# Nanobody changes at a helix and strand site on a prefoldin beta-like protein

The target, a prefoldin beta-like protein, has the sequence: MADQRAHMQSLTDEYQGLQTELTTLISARQKLESQQQENASVKKEFKDLDDDAKIYKLVGPVLLKQETSEAKSTVEGRLEYIEKEIKRIEESIKGIQEKSEGKKMQIMQLQNQMQPAQP

The starting nanobody (VHH) has the sequence: QVQLQESGGGLVQPGGSLRLSCAASGRTISTYNISWFRQAPGKEREFVAVARGGGGPSFYADSVQGRFTVSRDDAKNTVYLQMNSLKPEDTAVYYCAIRYKLGEDLYIVYWGQGTQVTVSS

Predicted starting complex, target first:
Amino acid sequence: MADQRAHMQSLTDEYQGLQTELTTLISARQKLESQQQENASVKKEFKDLDDDAKIYKLVGPVLLKQETSEAKSTVEGRLEYIEKEIKRIEESIKGIQEKSEGKKMQIMQLQNQMQPAQP
Amino acid sequence: QVQLQESGGGLVQPGGSLRLSCAASGRTISTYNISWFRQAPGKEREFVAVARGGGGPSFYADSVQGRFTVSRDDAKNTVYLQMNSLKPEDTAVYYCAIRYKLGEDLYIVYWGQGTQVTVSS
């Protein structure tokens, strides 16, 4: 009885930890999806710019001239990075979901074992 | 392709008011952040104000806070800069441009041609 309760508490704590981790990963994915949308919009806008377009980066009060090809490459590189990060996080989410389901099954099994003997 | 055109510049006395317009063509700008900059003779172009798209808050440079106001008329695809209590130091060519946020970076593109504002007695 005491050993089963300690085991149940351990499984429950692990399950809650997995749920917390899953929430963190889902939030991170949502943030990256928002950034992906933002970067994709900027890539679309930059596509029509001539090589002599005046692109500036604003750093505090200071405007820094940017080379058009460099700015376009930065946007494309960010999209590639974001796409890879989303894929990595989705794989992690899948792994956590599988572990979480396994813990849920273990909790259900132990809960059944902890019932008093019945006719 | 979006094009921005400023208008409404002119000669005004100190303490006077002027309203600049930034009219956009080629694209609807209601969700775009439109920034105003100015360049006085012999100086670098400096930030003045930003009219955030999508109902976001406006921001102002310290030198114009309380005197200048940005507004939008999305039906006319136009952003306005209302300049009150003008000073000789406000004399400059005023530009509008689109401001994009890309992570932590702010990019300014699609500059207009500029409109001259002269504040003189």

Residues are numbered sequentially along each chain, not by an antibody scheme. All structures and outcomes come from computation rather than experiment.

The site combines two target helices, one bearing E38, N39, V42, E45 and F46 and the other V75 and R78, with strands bearing Y56, K57, L58 and L63. The nanobody's CDR3 reaches across the helices and pairs backbone to backbone with target Y56 and L58. CDR1 meets target E45, while framework residues F37 and W111 lie against the strands. Each round changes the best design so far and is compared with it.

## The CDR3 loop and its CDR1 neighbour

Round 1 makes Y110I at the end of CDR3, where the tyrosine hydrogen bonds to the backbone of target E45 and rests on L49. The design ranks worse. Isoleucine only grazes E45, and other contacts disappear, including that of nanobody Y107 with target F46. The shorter side chain probably cannot span this edge of the site.

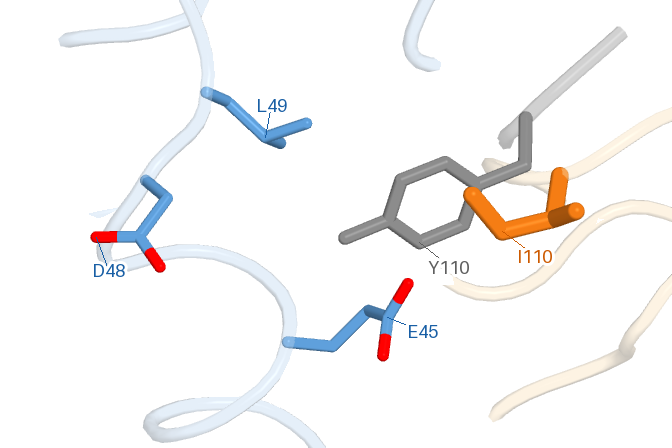
Y110I beside target E45, D48 and L49, with the old side chain in gray, the new one in orange and target residues in blue. Throughout, dashed lines are the polar contacts of just the one model drawn; some don't hold up in repeat predictions, and the text doesn't count them.

Round 2 combines G103R and L106Y. The glycine sits at the fringe of target E38 and R78, while the leucine both packs against target L58 and hydrogen bonds to its backbone. The modelled interface deteriorates. Y106 keeps the backbone bond without the packing, R103 gains no firm contact, and nanobody L102 loses target V75. Either change could be responsible.

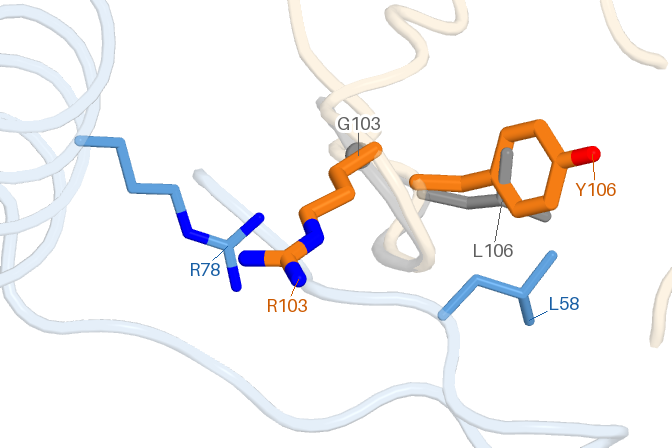
L106Y and G103R with target L58 and R78.

Round 3 tests L102E, replacing a leucine lodged among target N39, V42, V75 and R78. The ranking is about the same, and leucine stays. Glutamate retains these contacts and adds a salt bridge to R78, whose benefit may be offset by the cost of placing a charge beside the valines.

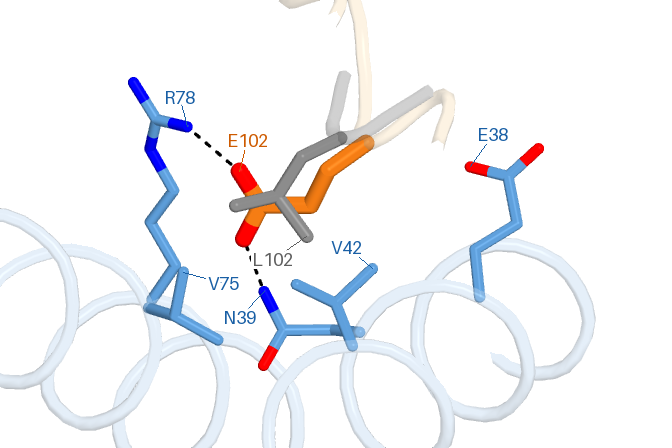
L102E among target N39, V42, V75 and R78.

In round 4, Y107L removes a ring that lies against target F46 and I55. The variant is predicted to bind worse. Leucine still reaches F46 but exchanges I55 for K57, suggesting that the broad aromatic side chain fills this space better.

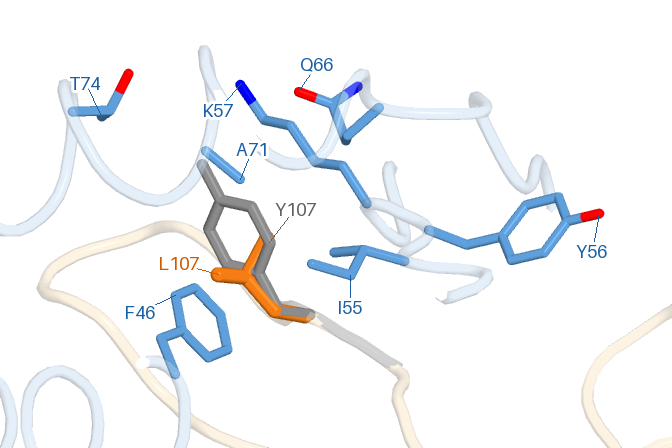
Y107L with target F46, I55 and K57.

Round 5 pairs Y32A in CDR1 with I108L. Y32 touches and hydrogen bonds to target E45; I108 bonds to the backbone of target Y56 and covers L58 and L63. The modelled interface is essentially unchanged, and neither change is kept. A32 has no stable contact, while L108 retains Y56 and L63 but not L58. Nanobody V109 picks up target L49, which may offset the losses.

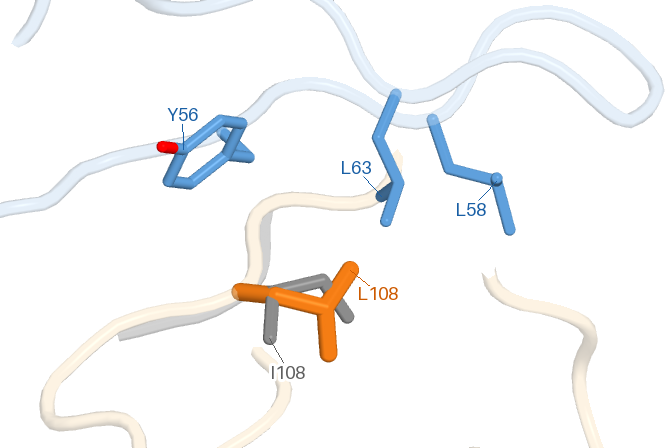
I108L with target Y56, L58 and L63.

Round 6 introduces K101R, at a lysine that only brushes target E38 and V42, and I108P, at the residue paired with target Y56. The design ranks far worse, and no reliable binding pose emerges. Proline lacks a backbone NH and fits poorly in strands, so disrupted pairing is a plausible cause, although the changes are not tested separately.

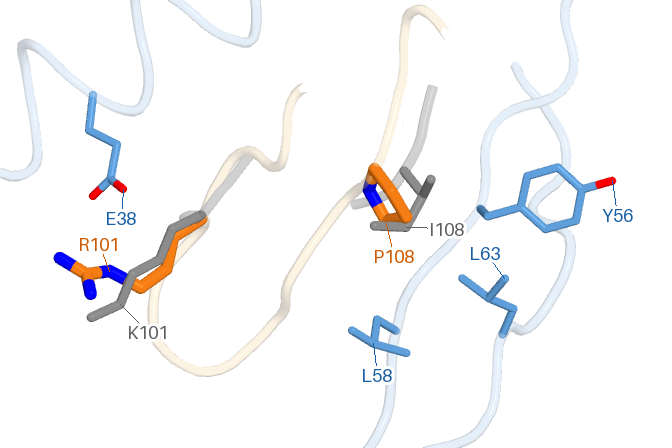
I108P and K101R with target E38, Y56, L58 and L63.

Round 7 makes Y32A with R99K, replacing the tyrosine bonded to target E45 and an arginine that scarcely meets target L58. Predicted binding is worse, and the nanobody cannot be placed with confidence. Since Y32A was tolerated in round 5, suspicion falls on R99K or the combination. R99's slight target contact does not explain the result.

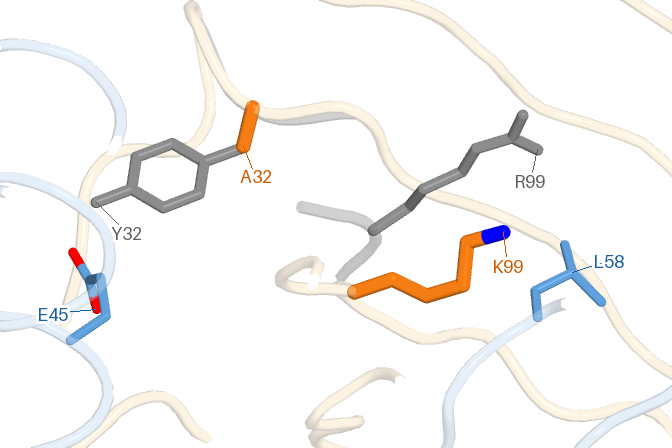
Y32A and R99K, laid onto the earlier design's pose, with target E45 and L58.

Round 8 joins Y32G with L106N, altering the side chains that touch target E45 and L58, respectively. The design ranks about level with the best so far and is not carried forward. G32 makes no lasting contact, and N106 keeps only the backbone bond to L58. That bond may matter more than side-chain packing at position 106.

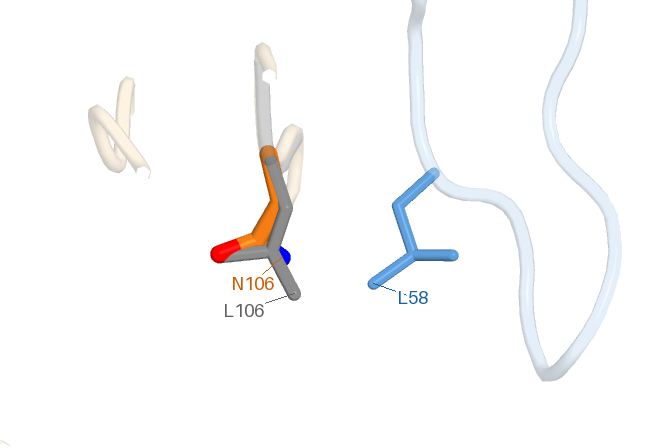
L106N beside target L58.

## The target's helical face and neighbouring strands

Round 9 combines Y100F and I108Y. Y100 lies on target V42 and E45 and hydrogen bonds to E45; I108 pairs with target Y56 and touches L58 and L63. The modelled interface improves, and both changes enter the best design so far. F100 keeps the packing without the hydrogen bond, Y108 holds Y56 and L63, and nanobody V109 gains target L49. Several contacts are lost, including nanobody Y110's bond to the E45 backbone, so the contacts offer no clear explanation, and neither change can take sole credit.

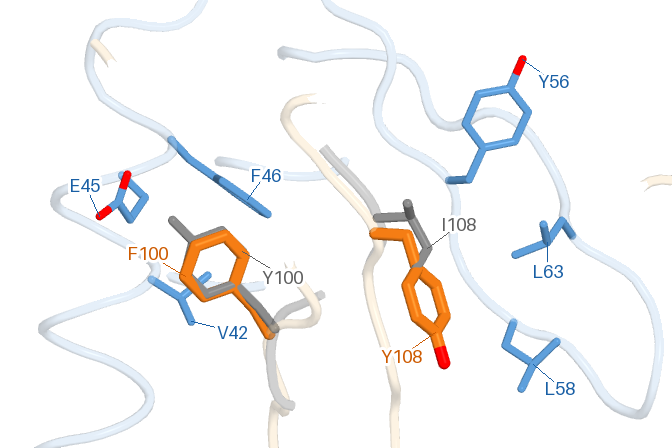
I108Y and Y100F with target V42, E45, Y56 and L63.

Round 10 makes L102I at the leucine that began among target N39, V42, V75 and R78. The design ranks better, and isoleucine is carried forward. It exchanges polar N39 for hydrophobic F46, and nanobody F100 also reaches F46 as Y107 loses it. The different branching probably gives a closer fit to the nonpolar surface between the helices.

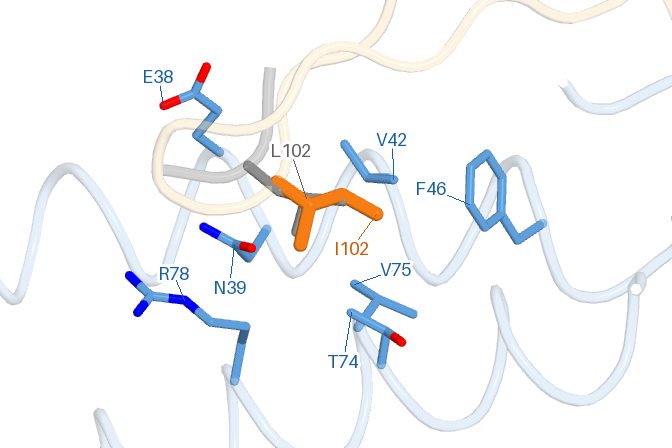
L102I among target N39, V42, F46, V75 and R78.

Round 11 tests R27E with Y108W. R27, in CDR1, forms a salt bridge with target E45, and Y108 contacts target Y56 and L63. The variant is predicted to bind worse. E27 puts a negative charge next to E45, making repulsion a likely contributor. W108 keeps the backbone bond and adds L58, but nanobody W111 loses target L63, so crowding may also play a part.

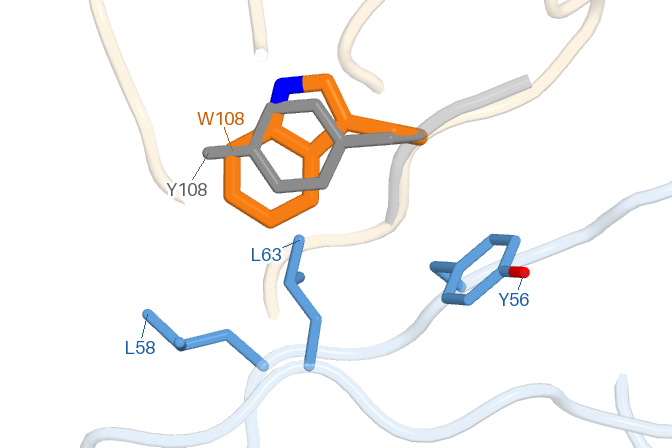
Y108W with target Y56, L58 and L63.

In round 12, Y32V replaces the tyrosine bonded to target E45, and F100V replaces the ring spanning target V42, E45 and F46. The modelled interface deteriorates. V32 makes no consistent contact, V100 reaches only V42, and the nanobody's framework R45 comes close to the like-charged target K54. Because earlier designs could tolerate losing Y32, reduced coverage at position 100 is the likelier cause.

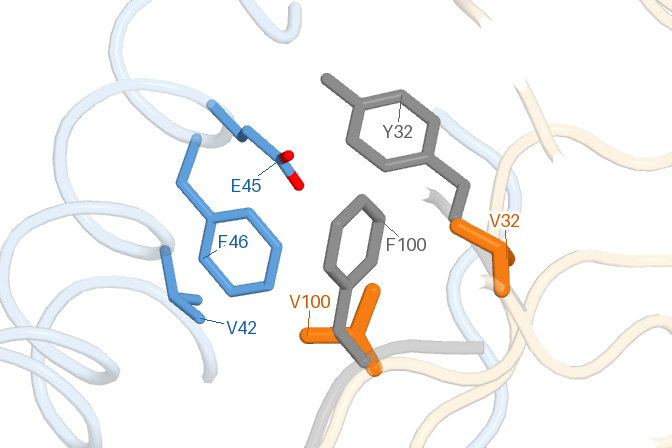
F100V and Y32V with target V42, E45 and F46.

Round 13 pairs Y32I with K101A, removing the hydrogen bond to target E45 and a lysine at the margin of target E38 and V42. This design ranks worse. Neither new side chain engages the target firmly, nanobody Q1 loses its bond to the backbone of target D48, and V109 leaves target L49. A positive charge near E38 may help even without close contact, or Y32 may matter more in this background.

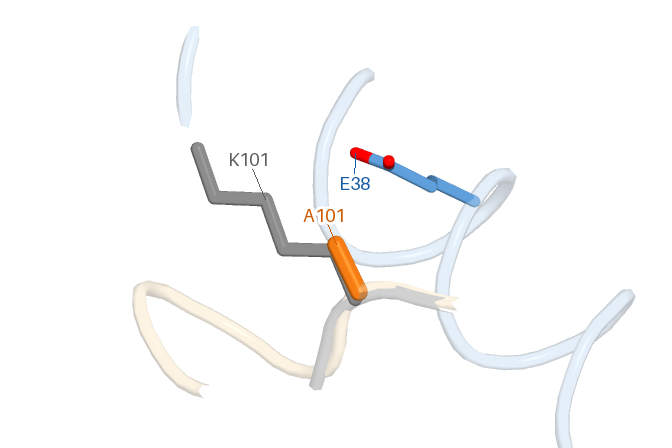
K101A near target E38.

Round 14 makes R27Q and F100P, changing the salt-bridge partner of target E45 and the ring over target V42, E45 and F46. Predicted binding is far worse, with no dependable pose. Losing the charge and the ring together could leave this helix poorly held, and proline may also distort CDR3.

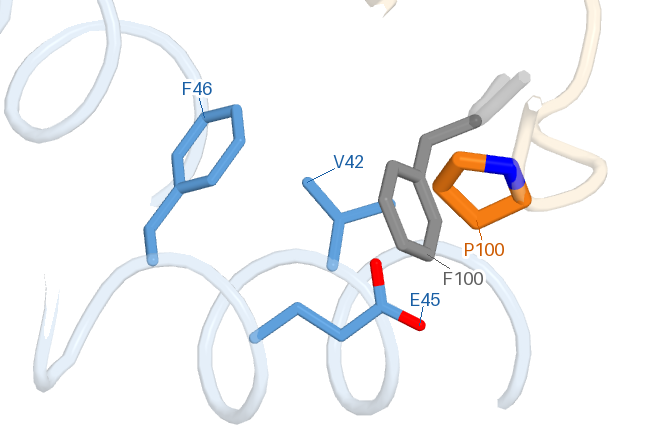
F100P with target V42, E45 and F46.

Round 15 combines I102V and Y108T. The isoleucine contacts target V42, F46, V75 and R78, while the tyrosine pairs with target Y56 and covers L63. The result ranks far worse, and the model finds no convincing placement. Both side chains shrink, which may weaken the hold on the helices and strands at once.

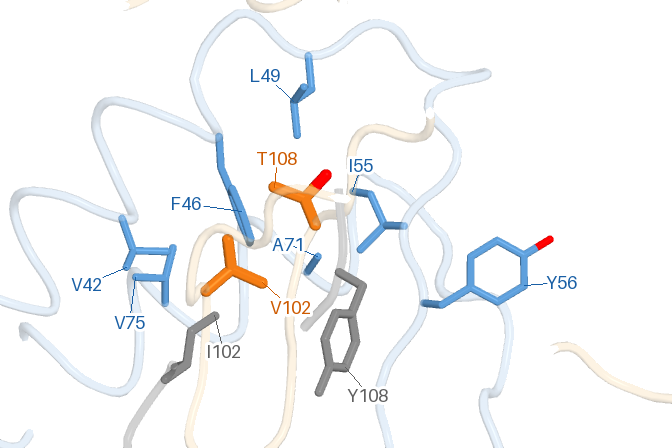
I102V and Y108T, laid onto the earlier design's pose, with target V42, F46, Y56 and V75.

## The helical edge at target E38, N39 and R78

Round 16 tests F100I, at the ring covering target V42, E45 and F46, with G103D, at a glycine only loosely touching target N39 and R78. The modelled interface deteriorates sharply. I100 keeps only V42, as valine did, and nanobody I102 loses target V75. D103 forms a salt bridge with target R78 but also approaches the acidic E38. Lost packing and repulsion probably outweigh the new bridge.

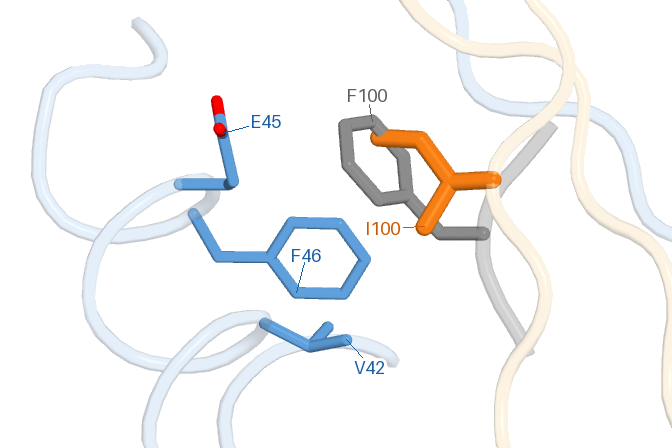
F100I with target V42, E45 and F46.

Round 17 brings together K101R and G103T. The lysine makes only glancing contact with target E38 and V42, and the glycine with N39 and R78. The design is predicted to bind better, and both changes are kept. R101 now lies against E38, while T103 hydrogen bonds to N39 and R78 and packs against R78. A small, neutral hydroxyl side chain plausibly suits this mixed-charge edge, though the gain belongs to the pair. The result also points to proline as the main problem in round 6.

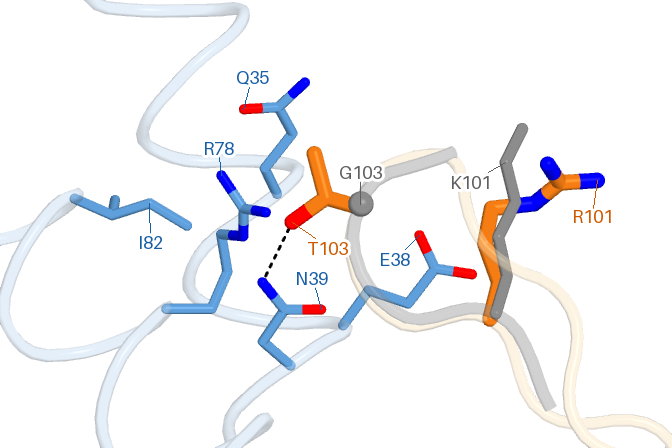
G103T and K101R with target E38, N39 and R78.

## The complete interface

The best design overall, from round 17, carries Y100F, K101R, L102I, G103T and I108Y. It ranks far better than the start, and its predicted interface is moderately confident.

Its sequence is: QVQLQESGGGLVQPGGSLRLSCAASGRTISTYNISWFRQAPGKEREFVAVARGGGGPSFYADSVQGRFTVSRDDAKNTVYLQMNSLKPEDTAVYYCAIRFRITEDLYYVYWGQGTQVTVSS

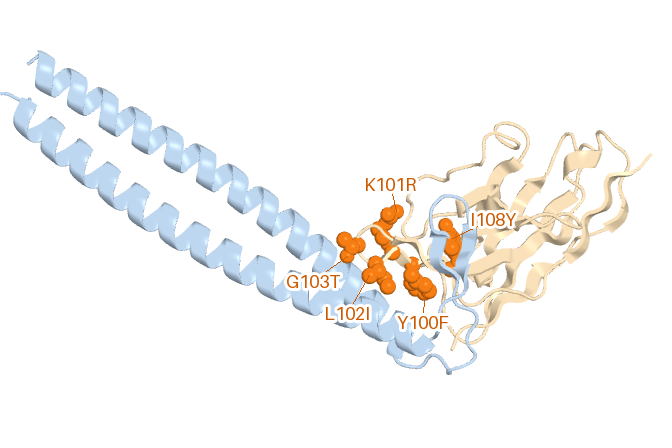
The final complex, with the target in pale blue, the nanobody in pale orange and side chains that differ from the start as orange spheres.

The predictions favor a binder that covers the nonpolar face of the target's helices while pairing with its strand. On the helices, this means an aromatic ring at nanobody position 100 over target V42, E45 and F46, and isoleucine at 102 among target V42, V75 and R78. Along the strand, the backbones of nanobody residues 106 and 108 bond to target L58 and Y56, with a sizeable side chain such as tyrosine at 108 over target L63. Nanobody Y107 and Y110 each fare better than the aliphatic replacement tried.

Around this core, the favored design places nanobody R27 at target E45, R101 at target E38, and neutral T103 between target N39 and R78. Nanobody Y32 and the side chain of L106 appear more negotiable, at least in the starting background. Mostly on the evidence of paired changes, the predictions argue against proline at 100 or 108, smaller aliphatic residues at 100, shrinking 102 and 108 together, and acidic side chains close to target E38 or E45.